A surface that mixes hydrophobic side chains with carboxylates poses a double problem: a partner must shelter the first from water without burying the second unpaired. Such a site, built from helices and loops, lies on a Nif11-like leader peptide family natural product from Cyanophyceae, approached here with a 77-residue minibinder. All structures and binding effects below are inferred by computation, not observed.

Target sequence: MDSKPLTGIELIDCARANAREGVATAAKLAGYGTEIDTFQQELQQACQDIGVEIHELNELIETPKTWPVPGFEVAPDSSSDL

Starting binder: SDEELANFLAILLRRSKVPKKGFRIIFRYLIRRSLRLAIRWVRKLFKYGFSYKDIMEMGKGLSPKDYREFEKVIAAQ

Predicted starting complex, target first:
Amino acid sequence: MDSKPLTGIELIDCARANAREGVATAAKLAGYGTEIDTFQQELQQACQDIGVEIHELNELIETPKTWPVPGFEVAPDSSSDL
Amino acid sequence: SDEELANFLAILLRRSKVPKKGFRIIFRYLIRRSLRLAIRWVRKLFKYGFSYKDIMEMGKGLSPKDYREFEKVIAAQ
């Protein structure tokens, strides 16, 4: 039923929803069984595809407050704000 | 819920080094799940600096009927 591993945005959603339950639980629910390393690699890949680098599952619990400002890319000397 | 996921992904994209690419991927996902939710995201896309052409290209995966509805709503913005 849920044995197929999730990828992409679906994996991010599952990982986010289950992050507080721990990495082993999140991996199992995402369809990776006990393959925690594979789960983490695929989660990092999914985030990297949208340009976000994460190192651990707990980073998905964090809720940043603001939407990116459209003018950031037209001001190269301000790139450190990203 | 899809709306909570969409809001989370928008916040996560704040950390992105390629935010336009990330928005395209997320928007294509959202439009396949809920045209209403995708339409609500159009305002965010315009605020983020996407052009009308950019947004219409993201809708090319839709059926012809859904594409015309999408186009009508975008043109009304």

Initially, the binder's first helix lies against target Ile9, Ile12, Ile50, Val52 and Leu60, the following loop hydrogen-bonds to the target's backbone, and the second helix reaches target Ile9, Glu10, Asp49 and Ile50. Every mutation is in the binder.

## Trial 1: N7R and K47Y

Binder Asn7 and Lys47 make no steady contact with the target. It would seem from the prediction that N7R with K47Y leaves affinity higher, and both are carried forward. Arg7 forms a salt bridge with target Glu62, while Tyr47 grazes target Pro70. The binder shifts, bringing its Phe8 onto target Ile12 and Trp67. The charge pair plausibly helps, though neither mutation is tested alone.

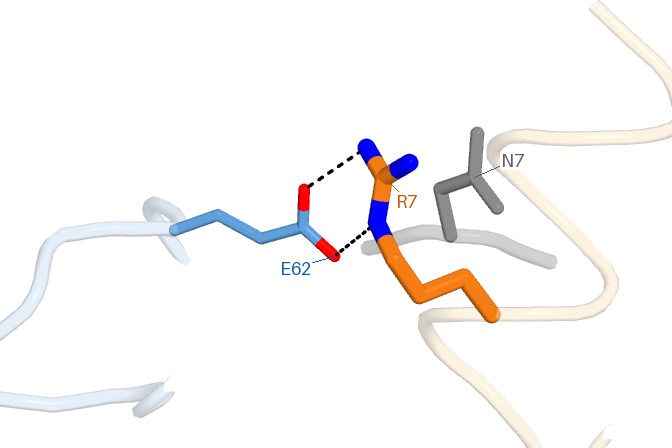
N7R beside target Glu62, with the old side chain gray, the new one orange and target residues blue. Throughout, dashed lines are the polar contacts of just the one model drawn; some don't hold up in repeat predictions, and the text doesn't count them.

## Trial 2: R15Y and I25T

Binder Arg15 now rests on target Val52 and Trp67, and binder Ile25 on target Ile9 and Ile50. Predicted binding is greatly diminished by R15Y with I25T, and no reliable complex emerges. Threonine may be too small and polar for two isoleucines, but losing the arginine could matter too.

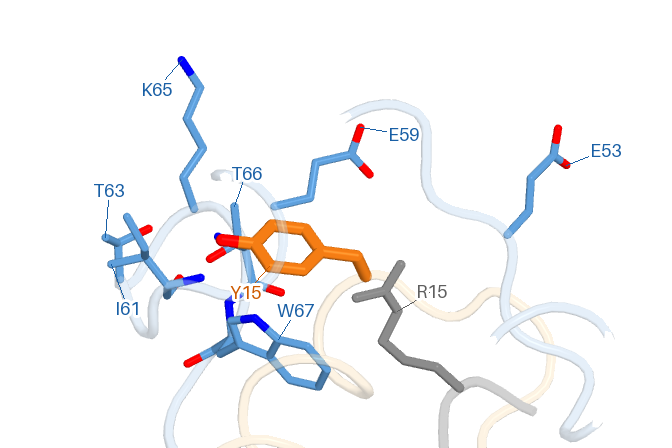
R15Y on the earlier pose, near target Glu53, Glu59 and Trp67.

## Trial 3: K17L, I26F and R33N

Binder Lys17 shares a backbone hydrogen bond with target Gly51, Ile26 brushes target Ile9, and Arg33 pairs with target Asp13. Against the best design so far, these mutations are predicted to make a far poorer binder. It cannot be placed with confidence. Two positive charges disappear, which probably suits this acidic target badly.

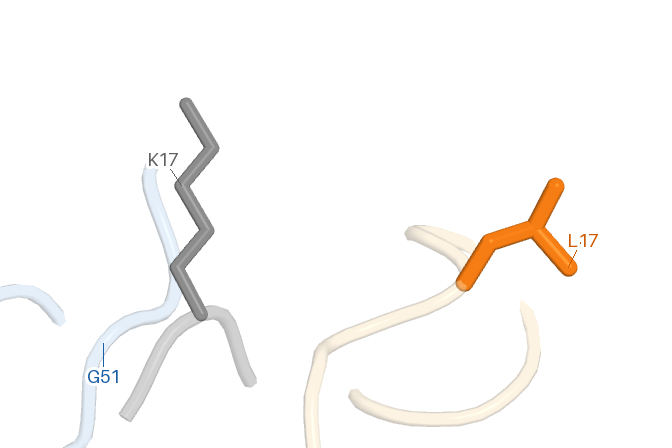
K17L on the earlier pose, beside target Gly51.

## Trial 4: R7D and R15K

Consider the binder's Arg7, paired with target Glu62, and Arg15, lying on target Val52 and Trp67. R7D with R15K hurts modelled binding. Asp7 finds no steady partner, Lys15 only skims target Gly51 and Val52, and the shifted binder's Phe8 and Leu12 leave target Trp67. Charge reversal beside a glutamate is a likely cause.

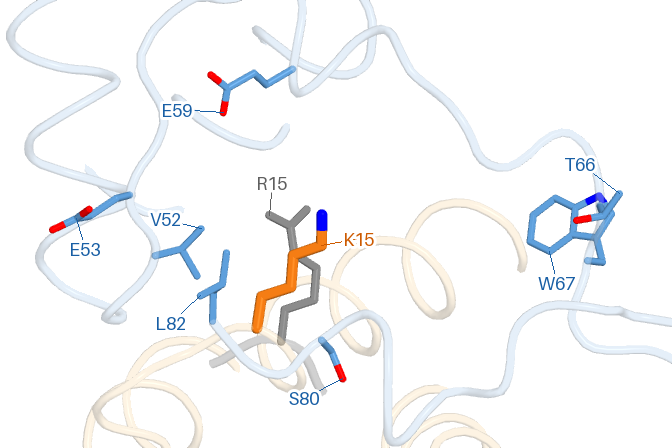
R15K near target Val52, Glu59 and Trp67.

## Trial 5: L12K and Y29T

Binder Leu12 sits among target Ile50, Val52 and Trp67. Binder Tyr29 covers target Ile9, Glu10 and Asp13, hydrogen-bonding to the last. Grafting L12K and Y29T onto the best design so far greatly loosens its predicted grip, leaving no dependable arrangement. Either could be responsible: lysine brings charge into a nonpolar patch, and threonine lacks tyrosine's reach.

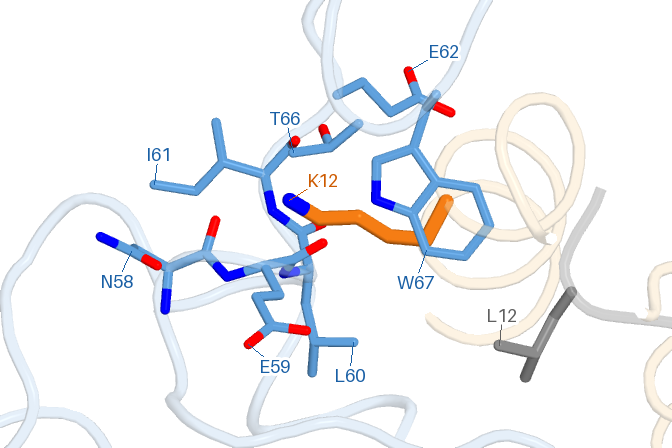
L12K on the earlier pose, near target Leu60, Glu62 and Trp67.

## Trial 6: L5K and F8L

Binder Leu5 touches target Asp13, while binder Phe8 spans target Ile12, Arg16, Leu60 and Trp67. L5K with F8L would seem to leave computed affinity much lower. The model settles on no convincing complex. Leucine is hydrophobic but may not fill the space a ring does; the lysine's share is unknown.

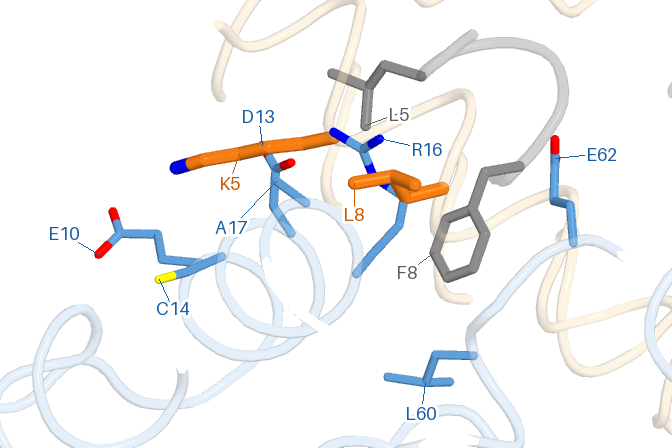
F8L and L5K on the earlier pose, near target Asp13, Arg16 and Leu60.

## Trial 7: K17R and R33K

Here K17R and R33K are examined, at the binder's backbone link to target Gly51 and its salt bridge to target Asp13. Predicted binding is diminished. The binder shifts; Arg17 keeps the backbone bond, but Lys33 has no steady contact. Since net charge is unchanged, arginine's length and forked hydrogen-bonding group may be what position 33 needs.

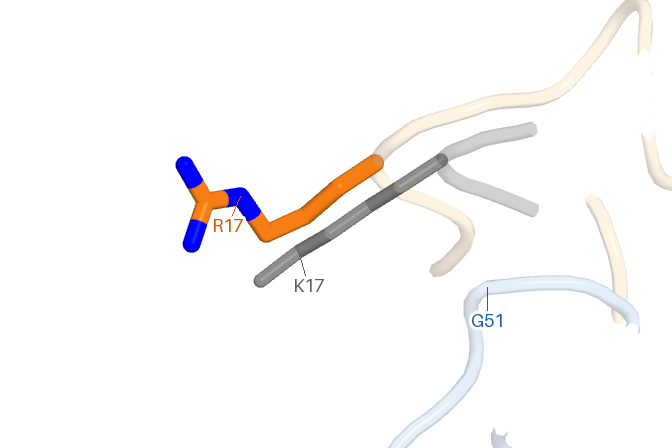
K17R beside target Gly51.

## Trial 8: L9W, S16I and Y29A

Binder Leu9 grazes target Ile9, Ser16 hydrogen-bonds to the backbone of target Ile50, and Tyr29 lies across target Ile9, Glu10 and Asp13. The triple mutant is predicted to be a far poorer binder, with no trustworthy placement. Two hydrogen-bonding hydroxyls vanish together, so the result says little about tryptophan itself.

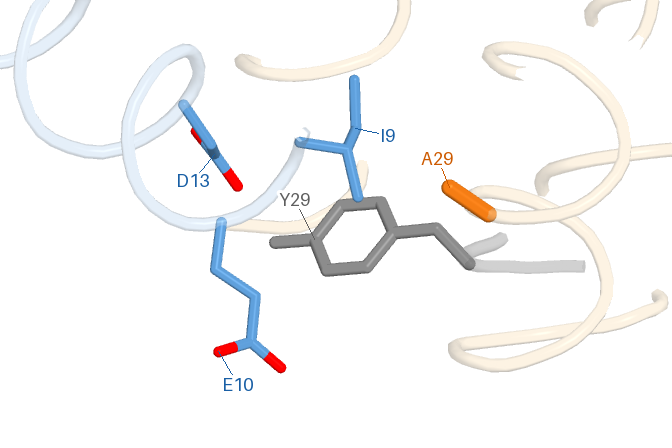
Y29A on the earlier pose, facing target Ile9, Glu10 and Asp13.

## Trial 9: L9F and V18K

Take binder Leu9, in slight contact with target Ile9, and binder Val18, which skims target Asp49, Ile50 and Gly51. L9F with V18K helps predicted binding, and both are kept. Phe9 packs against target Ile9 and Asp13, and Lys18 against target Gly51, although binder Leu5 loosens from target Asp13. The ring probably fills spare room. The added charge may also help, though no salt bridge appears.

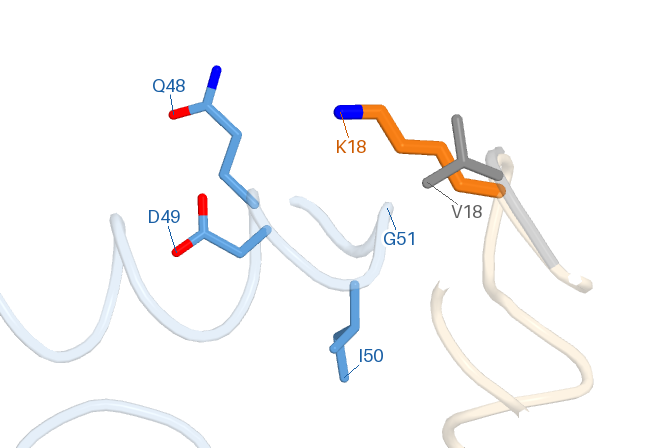
V18K near target Asp49, Ile50 and Gly51.

## Trial 10: R7E and Y29L

Binder Arg7 holds target Glu62, and binder Tyr29 still covers target Ile9, Glu10 and Asp13. Adding R7E and Y29L greatly weakens the modelled grip. Glu7 makes no steady contact, Leu29 retains only target Ile9, and binder Phe8 loses target Trp67. Hydrophobicity alone apparently cannot replace tyrosine, although the broken salt bridge confounds the comparison.

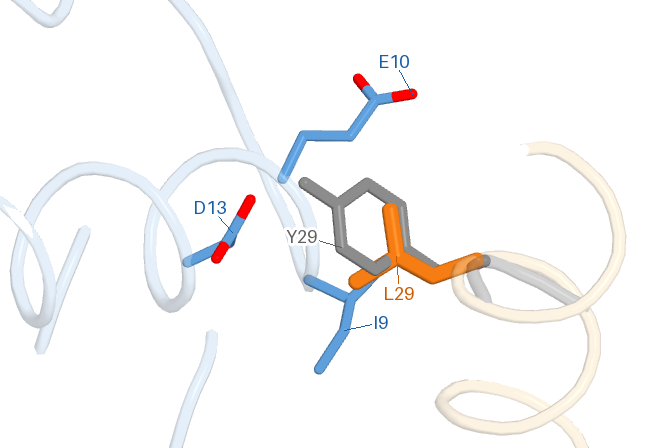
Y29L facing target Ile9, Glu10 and Asp13, with the old binder laid onto the new pose.

## Trial 11: E3Y, I25L and F46L

Binder Glu3 and Phe46 have no steady target contact, whereas Ile25 meets target Ile9 and Ile50. Together, the three mutations appear to leave predicted affinity higher, and all are carried forward. Leu25 keeps the same partners, Tyr3 and Leu46 gain none, and binder Phe9 now also reaches target Ile12. These contacts hardly explain the gain; subtler packing or one less negative charge might.

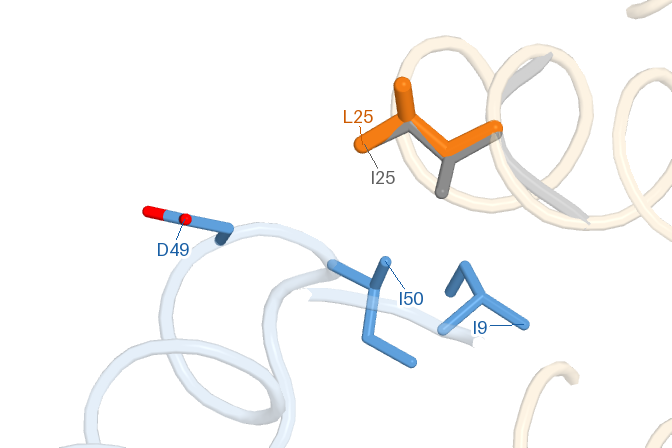
I25L near target Ile9, Asp49 and Ile50, with the old binder laid onto the new pose.

## Trial 12: R15G, K18R and Y29R

Binder Arg15 now lightly touches target Gly51, Val52, Glu53, Thr66 and Trp67. Lys18 rests on target Gly51, and Tyr29 on target Ile9, Glu10 and Asp13. Computed binding is sharply diminished by these mutations, and no reliable complex remains. Glycine may weaken the first helix, and arginine, despite its complementary charge, may not reproduce tyrosine's packing.

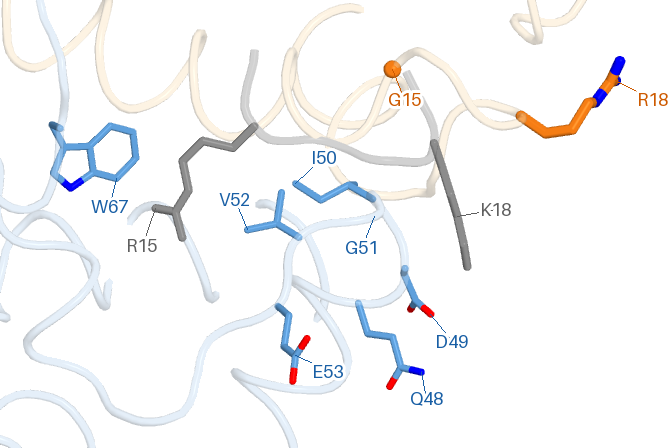
R15G and K18R on the earlier pose, near target Gly51, Val52 and Trp67.

## Trial 13: L5M, F8D and L25P

Binder Leu5 brushes target Asp13 and Arg16, Phe8 contacts target Ile12, Arg16, Leu60 and Trp67, and Leu25 joins target Ile9 and Ile50. This combination is predicted to make a far poorer binder, whose position is uncertain. Aspartate would put charge among hydrophobic groups, and proline could disrupt the second helix.

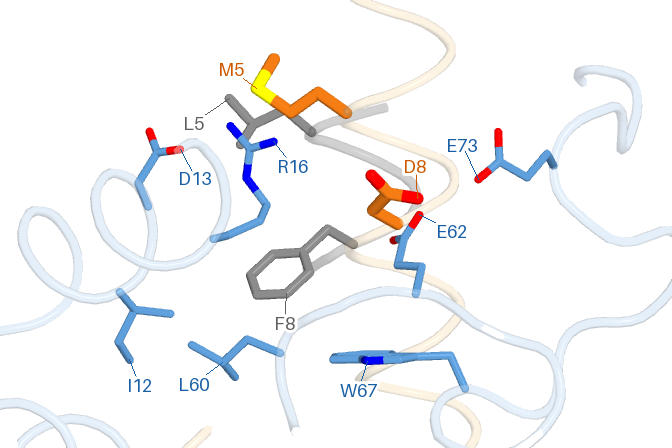
F8D and L5M on the earlier pose, near target Ile12, Arg16, Leu60 and Trp67.

## Trial 14: L12W and K21R

Turn to binder Leu12, amid target Ile50, Val52 and Trp67, and binder Lys21, against target Asp49. L12W with K21R barely changes predicted binding, and neither is kept. Trp12 retains target Val52 and trades its other partners for Cys47, Ile54 and Leu60. Arg21 hydrogen-bonds to the backbone of target Asp49. The patch seems to accept a larger hydrophobe, with gains and losses perhaps cancelling.

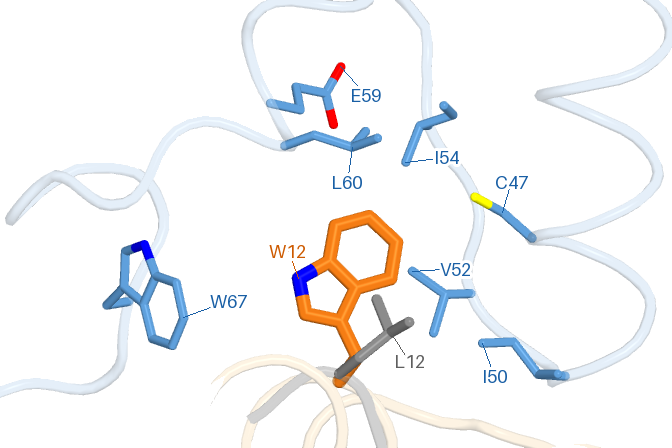
L12W among target Cys47, Val52, Ile54 and Leu60.

## Trial 15: L5A, I11V and L12V

Binder Leu5 grazes target Asp13 and Arg16, Ile11 lies on target Trp67 and Val69, and Leu12 on target Ile50, Val52 and Trp67. Grafting on these smaller side chains loosens the predicted grip. Ala5 keeps its light contacts, but both valines retain only target Trp67. They probably leave the hydrophobic surface underfilled.

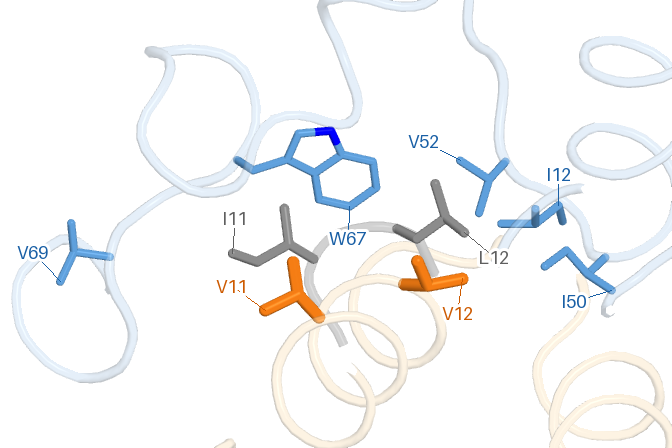
L12V and I11V near target Ile50, Val52, Trp67 and Val69.

## Trial 16: Y3I and Y29N

Binder Tyr3 has no steady target contact, while Tyr29 packs against target Ile9, Glu10 and Asp13 and hydrogen-bonds to that aspartate. Y3I with Y29N would seem to leave computed affinity much lower, with no convincing complex. Position 29 is the likelier cause, since asparagine can hydrogen-bond but lacks the ring's surface and reach.

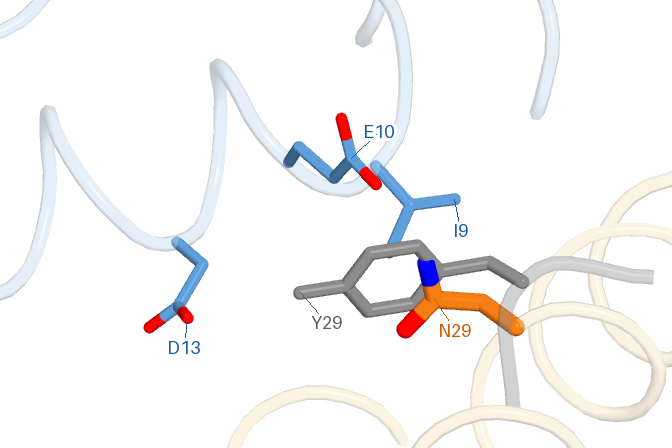
Y29N facing target Ile9, Glu10 and Asp13.

## What the site asks of a binder

The best design comes from trial 11 and carries E3Y, N7R, L9F, V18K, I25L, F46L and K47Y. It is predicted to bind far better than the starting design, through a confidently modelled interface.

Final binder: SDYELARFFAILLRRSKKPKKGFRLIFRYLIRRSLRLAIRWVRKLLYYGFSYKDIMEMGKGLSPKDYREFEKVIAAQ

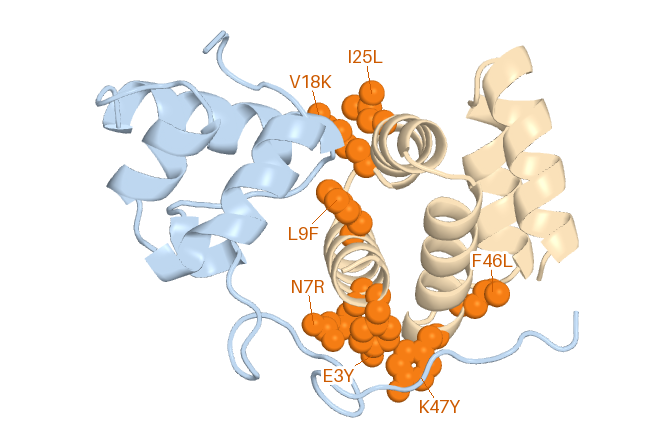
The whole final complex, with the target pale blue, the binder pale orange and side chains that differ from the start as orange spheres.

The predictions favor a well-filled hydrophobic center. On the binder, that means phenylalanine at 8 and 9 over the region around target Ile12, isoleucine at 11 against target Trp67 and Val69, leucine or a larger hydrophobe at 12 by target Val52, and an aliphatic side chain at 25 against target Ile9 and Ile50. Binder Tyr47 and Tyr48 extend the contact to target Pro70.

Around this center, they favor binder arginines at 7 and 33, paired with target Glu62 and Asp13, retention of Arg15, and a loop whose Ser16 and Lys17 bond to the target's backbone. Binder Tyr29 answers both halves of the chemical problem, its ring covering target Ile9 while it hydrogen-bonds to target Asp13. Every variant replacing it fares far worse, though each carries other mutations too.

With that same caveat, the predictions argue against acids at binder position 7, lysine or asparagine at 33, small or charged side chains at 8 and 12, and threonine or proline at 25.